The target is an ArpU family phage transcriptional regulator from Limosilactobacillus coleohominis.

Target sequence: MIYDNSKIKTAQVKLTSAVNTENIPNETLIHIIRGNSMDSKTIIRSLRGFFRIDYRSIYLRSGAWAKREIKNRRAESKQCLKCFLAIEQAVGGCTTDHQKLIEYRYLEQLQGNTVIKMLNISKSQYYVHEREALLEFGSQLKQVYPALFDAIMEQGY

Starting minibinder sequence: MTKDEKFAKESRIFRKKAEKLVAEYKKSKPEKKEKIKEKFRKLADKFLKNSENDPEAFLLILRYSKEF

Folding the sequences together gives this model.
Amino acid sequence: MIYDNSKIKTAQVKLTSAVNTENIPNETLIHIIRGNSMDSKTIIRSLRGFFRIDYRSIYLRSGAWAKREIKNRRAESKQCLKCFLAIEQAVGGCTTDHQKLIEYRYLEQLQGNTVIKMLNISKSQYYVHEREALLEFGSQLKQVYPALFDAIMEQGY
Amino acid sequence: MTKDEKFAKESRIFRKKAEKLVAEYKKSKPEKKEKIKEKFRKLADKFLKNSENDPEAFLLILRYSKEF
């Protein structure tokens, strides 16, 4: 399937010019995002599963936490490092508020209630921000390492 | 054979061999467990190379790695 970035930008421009920014319908935004052939619910579920199931192994086996050169790396460890660096770059591409949420909730794996307190937001605000953060992260990961993003979506977490 | 069909075949081979190693690992005495882990590492390295470092193969390897 051919992905057309110009259609997404055009729809975003029309959306901005056609409506007051505070009242954009969620279904319109979801349709613009779904021009990427995948709904947001599937993306969010897959990314949550990936972080909970596989991220810690990637982080630990990458050796990045030790910040030392590992000679004679096995192929799996090299791939863990590549994936870890792509995840770090994708997080760094997010807005500051989304970075903090992802870092606390998914990289440090703090419980949701702890993250809510640290961010000083309501529970309802947290759920909205958490979904938005994952979608932005997914967009960034798709740019940085599209084959990994696609594999996460295929895994069926 | 298409790339997708080749990957599906390689994945089936990996899953079958990995499941045998997991079963062997769970039944084995502690002094034999490290040798079984090494067999899995070699199997995983081969699968990753044969798949040209495909992230799907990588994620599948991670799933089985948790059993060891």

All the structures and binding outcomes that follow are computed predictions, not measurements.

The first mutant carries K to E at position 42 and S to A at position 65. Verdict: a large predicted loss, with no reliable placement on the target. In the starting design, binder K42 only grazes target R74, while S65, on the binder's third helix, hydrogen bonds to target R61 and E76. Alanine lacks the hydroxyl for those bonds, a plausible cause, although the charge reversal could also contribute.

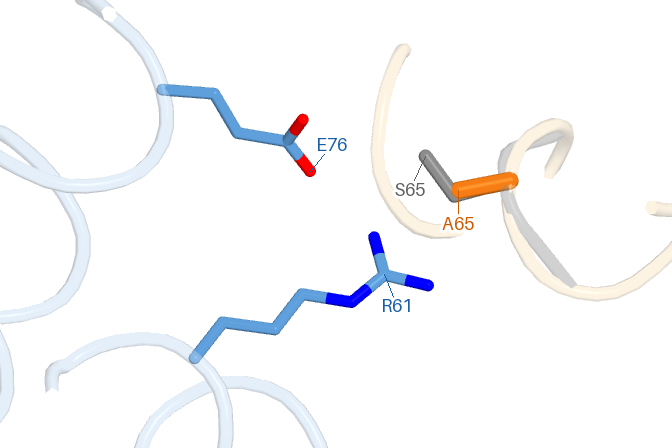
S to A at position 65, overlaid on the earlier pose near target R61 and E76, with the old side chain gray, the new one orange and target residues blue. Here and below, any dashes link polar atoms that lie close in one sampled model; a bond that most other predictions lack is treated as absent in the text.

Here K to E at position 39 keeps predicted binding about steady. Neither side chain makes a lasting target contact from this spot on the second helix, which may be why reversing the charge matters so little. The starting sequence remains the working design.

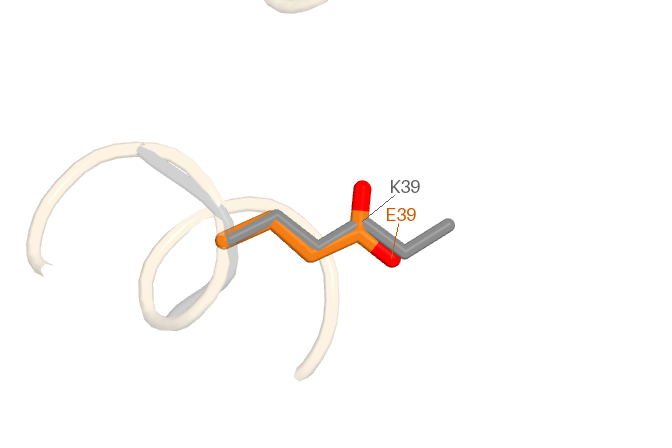
K to E at position 39, with no target residue near enough to draw.

L to F at position 62, when placed in the working design, sharply weakens predicted binding. Binder L62 rests against target D54 and I58, and the mutant finds no dependable pose. Both side chains are hydrophobic, so the likely trouble is size and shape: a broad, rigid ring may not fit where leucine does.

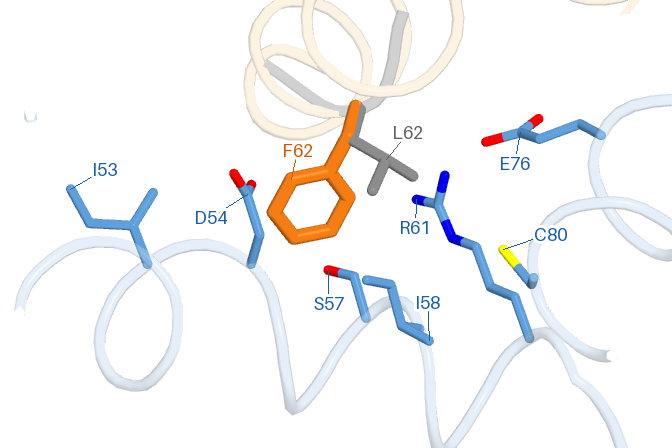
L to F at position 62, overlaid on the earlier pose near target D54, I58 and R61.

Next come D to N at position 54 and F to L at position 58. Verdict: a predicted gain, and both mutations enter the working design. Binder F58 lay against target I58, Q79, C80 and C83; the smaller leucine keeps Q79 and C80. The binder's loop residue 54, previously without steady contact, now brushes target Q79, and the backbone of binder N53 hydrogen bonds to that same glutamine.

Elsewhere, binder L48 reaches target E76 and binder L59 reaches target D54. Like-charge pairings of binder R41 with target R74 and binder E56 with target E154 disappear, as does the bond from binder S65 to target E76. The binder may be settling more comfortably, but neither mutation can be credited alone.

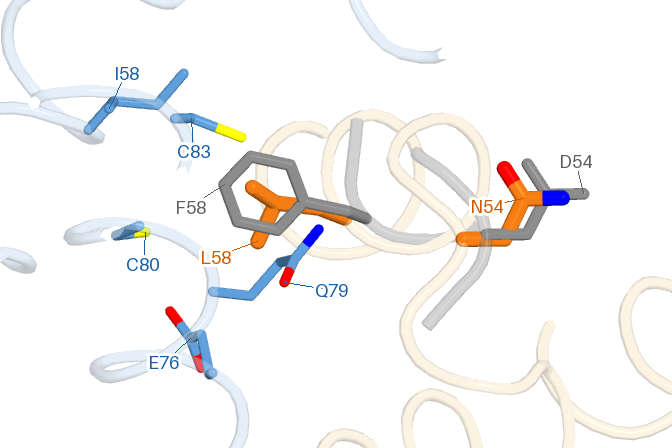
F to L at position 58 and D to N at position 54, with target I58, Q79, C80 and C83.

Here L to Q at position 62 lowers predicted binding steeply, leaving no credible pose. In the working design, binder L62 sits against target S57, I58 and R61. Glutamine is of similar size but ends in a polar amide, suggesting that this site needs a nonpolar surface as well as a suitable shape.

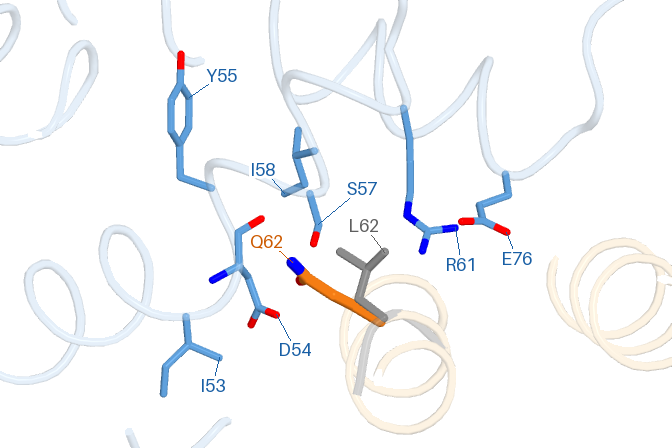
L to Q at position 62, overlaid on the earlier pose near target S57, I58 and R61.

Y to S at position 25 and L to F at position 59, placed together in the working design, shift predicted binding very unfavorably, and the pose becomes uncertain. Binder Y25, on the first helix, has no steady target contact, whereas L59 nestles among target D54, A151, I152 and Q155. A ring could crowd that site, and losing the tyrosine could disturb the binder's own fold.

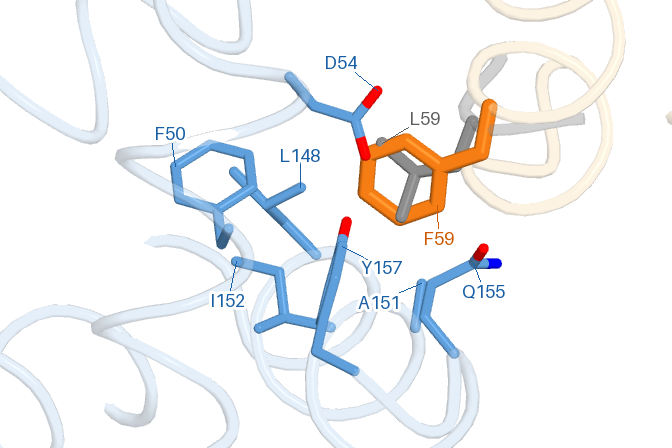
L to F at position 59, with target D54, A151, I152 and Q155.

L to F at position 62 is scored again, now alongside the binder's N54 and L58. Verdict: a large predicted loss, with no settled pose. The leucine's fit against target S57, I58 and R61 is given up. Shrinking nearby binder position 58 apparently has not made room for a ring here.

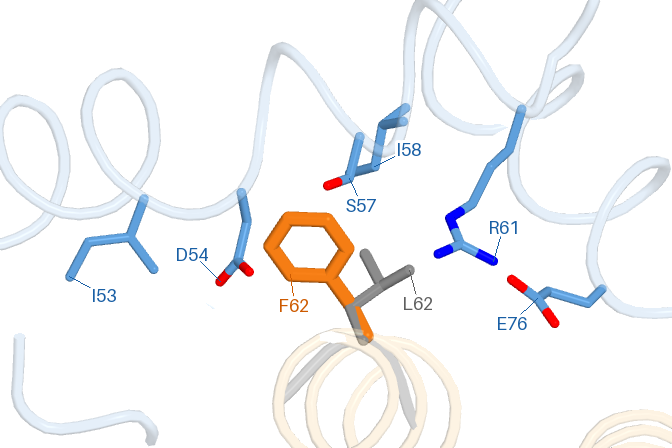
L to F at position 62, overlaid on the earlier pose near target S57, I58 and R61.

Here L to F at position 59, on its own, greatly lowers predicted binding. Again the binder cannot be placed with confidence, so this mutation is damaging without any change at position 25. The space beside target A151 and I152 seems to accommodate a branched leucine much better than a flat ring.

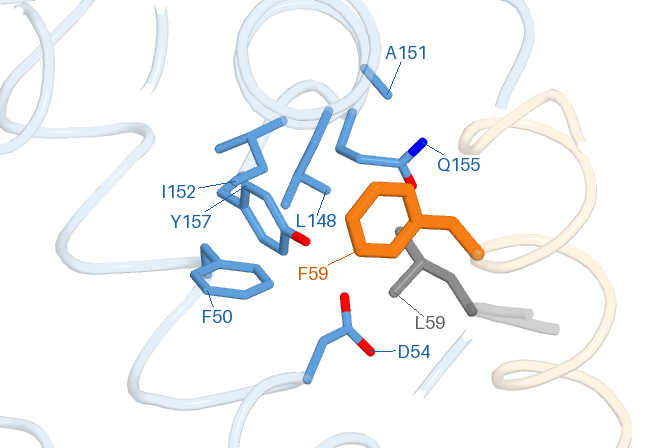
L to F at position 59, with target F50, A151, I152 and Q155.

Combining L to F at position 62 with S to A at position 65 moves predicted binding far below the working design, with no trustworthy pose. Binder S65 by now only skims target R61 and E76, while L62 lies against target S57, I58 and R61. The phenylalanine already causes such a loss alone, and trimming the serine a helical turn away does not rescue it.

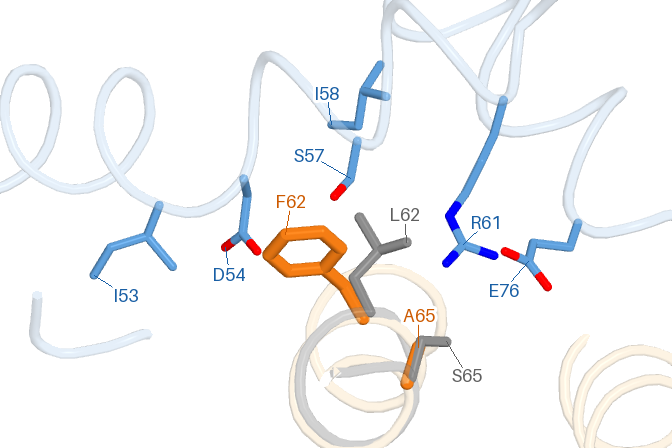
L to F at position 62 and S to A at position 65, overlaid on the earlier pose near target I58, R61 and E76.

The next mutant has L to I at position 48 and L to F at position 58. Verdict: a large predicted loss and an unresolved pose. Binder L48 covers target A75 and E76, and binder L58 covers Q79 and C80. Isoleucine branches closer to the backbone, which may spoil the fit. Phenylalanine at 58 was compatible with a pose in the starting design, which casts suspicion on the isoleucine without isolating it.

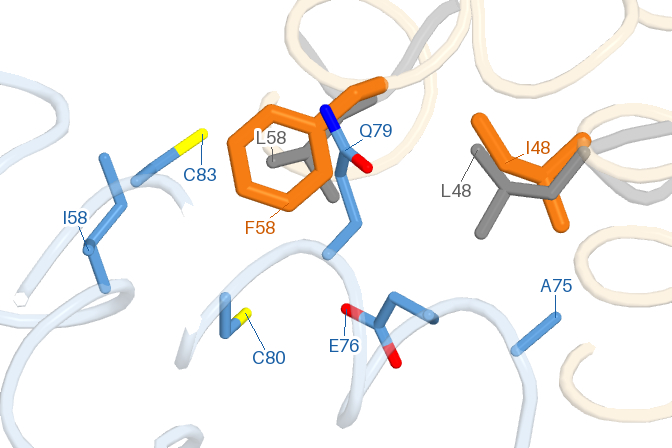
L to F at position 58 and L to I at position 48, with target A75, E76, Q79 and C80.

Here K to E at position 3 lowers predicted binding. Neither residue holds a target contact from the start of the first helix. Binder R41 does return to the vicinity of the similarly charged target R74, but the contacts do not explain how so remote a mutation would bring that about.

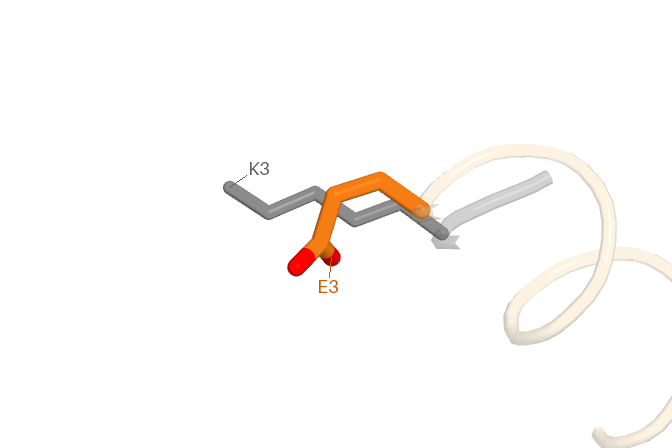
K to E at position 3, with no target residue near enough to draw.

R to N at position 63, introduced into the working design, shifts predicted binding strongly downward, and no convincing pose remains. Binder R63 makes only glancing contact with target Q155, too little to account for the loss. Asparagine removes a positive charge and is less at home in a helix, and either could matter.

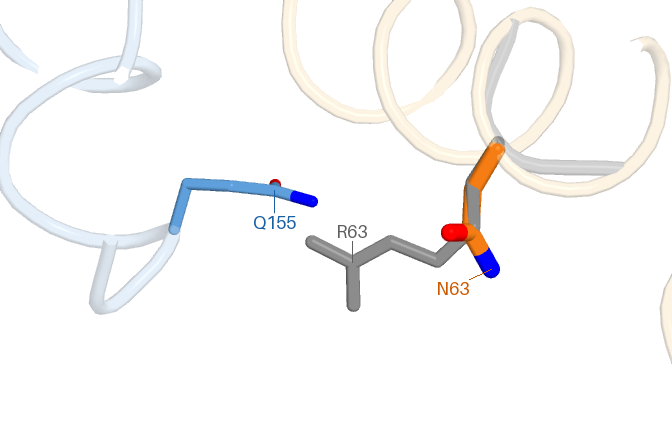
R to N at position 63, overlaid on the earlier pose near target Q155.

R to Y at position 63 is scored next. Verdict: a large predicted loss, again without a reliable pose. A bulky aromatic does no better than a small amide in replacing the arginine near target Q155. Something particular to arginine may be needed, though its faint contact does not reveal what.

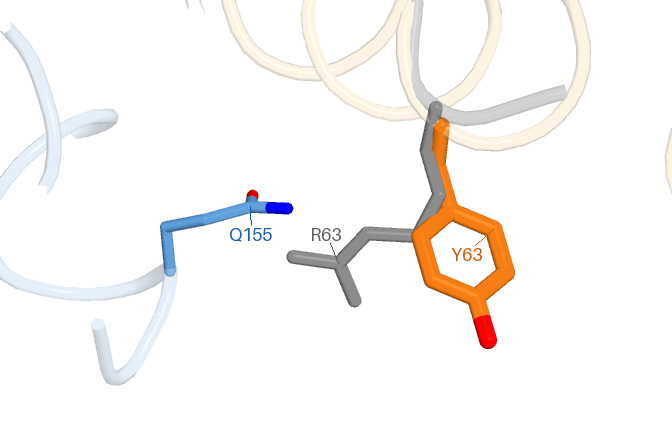
R to Y at position 63, overlaid on the earlier pose near target Q155.

Here K to D at position 29 and I to L at position 61 raise predicted binding, and both are carried forward. Binder position 29 lies in a loop and has no steady target contact either way. Binder I61 only brushed target E76, whereas leucine packs against it, perhaps because its branch sits farther from the backbone. Binder L59 meanwhile lets go of target Q155. The closer fit at 61 is an appealing explanation, but it is not tested separately.

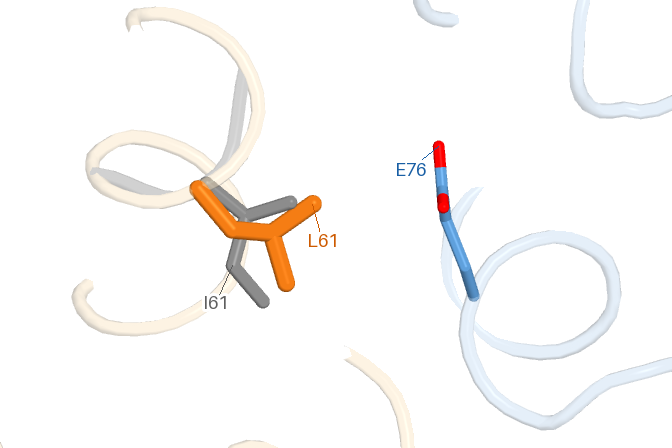
I to L at position 61, with target E76.

F to L at position 7, when placed in the working design, favorably shifts predicted binding and is kept. Neither side chain steadily touches the target. Yet binder L59 regains target Q155 and binder L62 now meets target C80, while the backbone bond from binder N53 to target Q79 is lost. The effect is presumably indirect, perhaps through the way the binder's helices sit together.

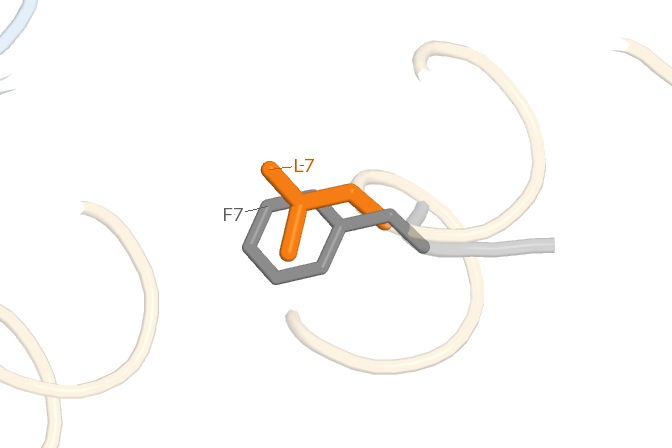
F to L at position 7, with no target residue near enough to draw.

Another mutant pairs L to A at position 48 with L to F at position 62. Verdict: a large predicted loss. The short alanine gives up target A75 and E76. The phenylalanine does find a place this time, against target D54, S57, I58 and R61, but without the leucine's contact to C80. Binder R41 loses its hold on target R74, and new contacts, including binder L58 with target E76 and binder K66 with target I53, do not compensate. Either mutation could contribute.

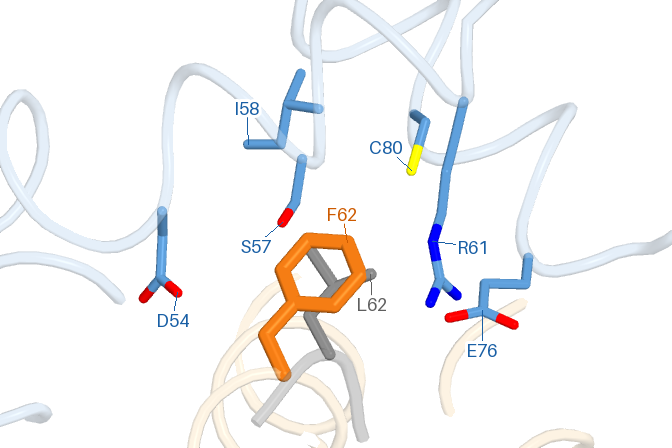
L to F at position 62, with target D54, S57, I58, R61 and C80.

Here A to D at position 44 and L to Y at position 59 lower predicted binding and shift the pose. Binder A44 only grazed target R74; the aspartate hydrogen bonds to target S77. Binder L59 touched target F50, D54, A151, I152 and Q155, but tyrosine retains only Q155. Binder D45 and L48 move to target K78, abandoning the salt bridge to R74 and the packing on A75, respectively. The new hydrogen bond seems poor compensation, and the result fits the idea that rings do not suit position 59.

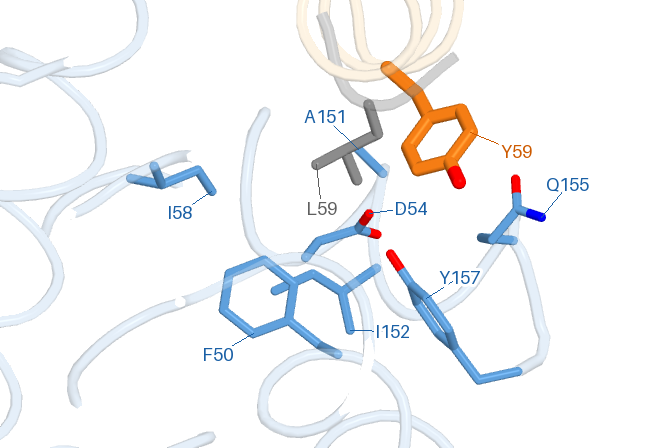
L to Y at position 59, with target F50, D54, A151, I152 and Q155.

P to L at position 55 and R to K at position 63, added to the working design, weaken predicted binding greatly and leave the pose undetermined. Binder P55 begins the third helix, its compact ring set against target Y145, A147 and L148. Leucine would change both that fit and the backbone's rigidity. Lysine keeps the charge of binder R63, which lightly touches target D54, Q155 and Y157, but every other replacement there has also fared badly, so the blame cannot be assigned.

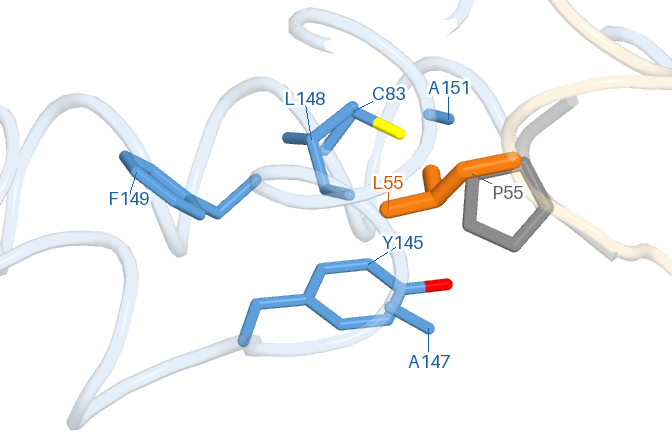
P to L at position 55, overlaid on the earlier pose near target Y145, A147 and L148.

Now consider L to M at position 48 with L to F at position 60. Verdict: a predicted loss. Methionine keeps target A75 and E76 and extends to Q79, while binder position 60 loses its faint contact with target Q155. Binder E38 takes over from D45 in the salt bridge to target R74, and binder R41 loses its backbone hydrogen bond there. New hydrogen bonds form to target A75 and Q79, but the rearrangement brings no net benefit, and the two mutations cannot be separated.

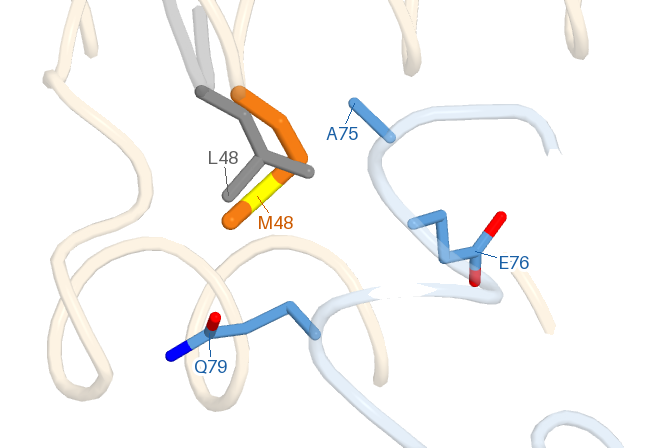
L to M at position 48, with target A75, E76 and Q79.

The best design overall is therefore the working design, with F to L at position 7, K to D at position 29, D to N at position 54, F to L at position 58 and I to L at position 61. It is predicted to bind far better than the start, with a confidently modelled interface.

Final sequence: MTKDEKLAKESRIFRKKAEKLVAEYKKSDPEKKEKIKEKFRKLADKFLKNSENNPEALLLLLRYSKEF

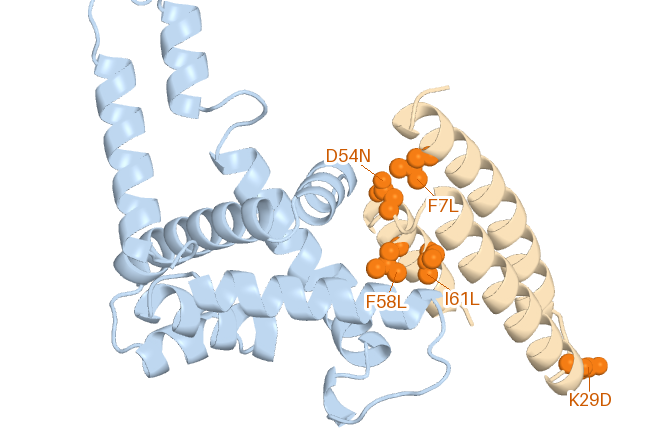
The final complex, with the target pale blue, the binder pale orange and the side chains that differ from the start as orange spheres.

Against this target, the predictions favor a third helix that presents medium-sized aliphatic side chains. The evidence is clearest for binder L59, against target F50, D54, A151, I152 and Q155, and binder L62, against target I58 and C80. Binder L58 on target Q79 and C80, L61 on target E76, and P55 on target Y145, A147 and L148 complete that face, with L48 of the second helix on target A75 and E76. Support for these latter choices comes from paired mutations and is less direct.

Around this core, the favored arrangement has binder D45 in a salt bridge with target R74, binder R41 packing and hydrogen bonding to that same residue, binder N53 against target Q79, and binder K66 bonded to the backbone of target I53. Arginine is preferred at binder position 63 despite its slight contact.

The predictions discourage aromatic rings at binder positions 59 and 62, a polar amide at 62, and changes that pull D45 away from target R74. They also favor leucine at binder position 7 and lysine over glutamate at position 3, so residues away from the interface should not be assumed free to vary.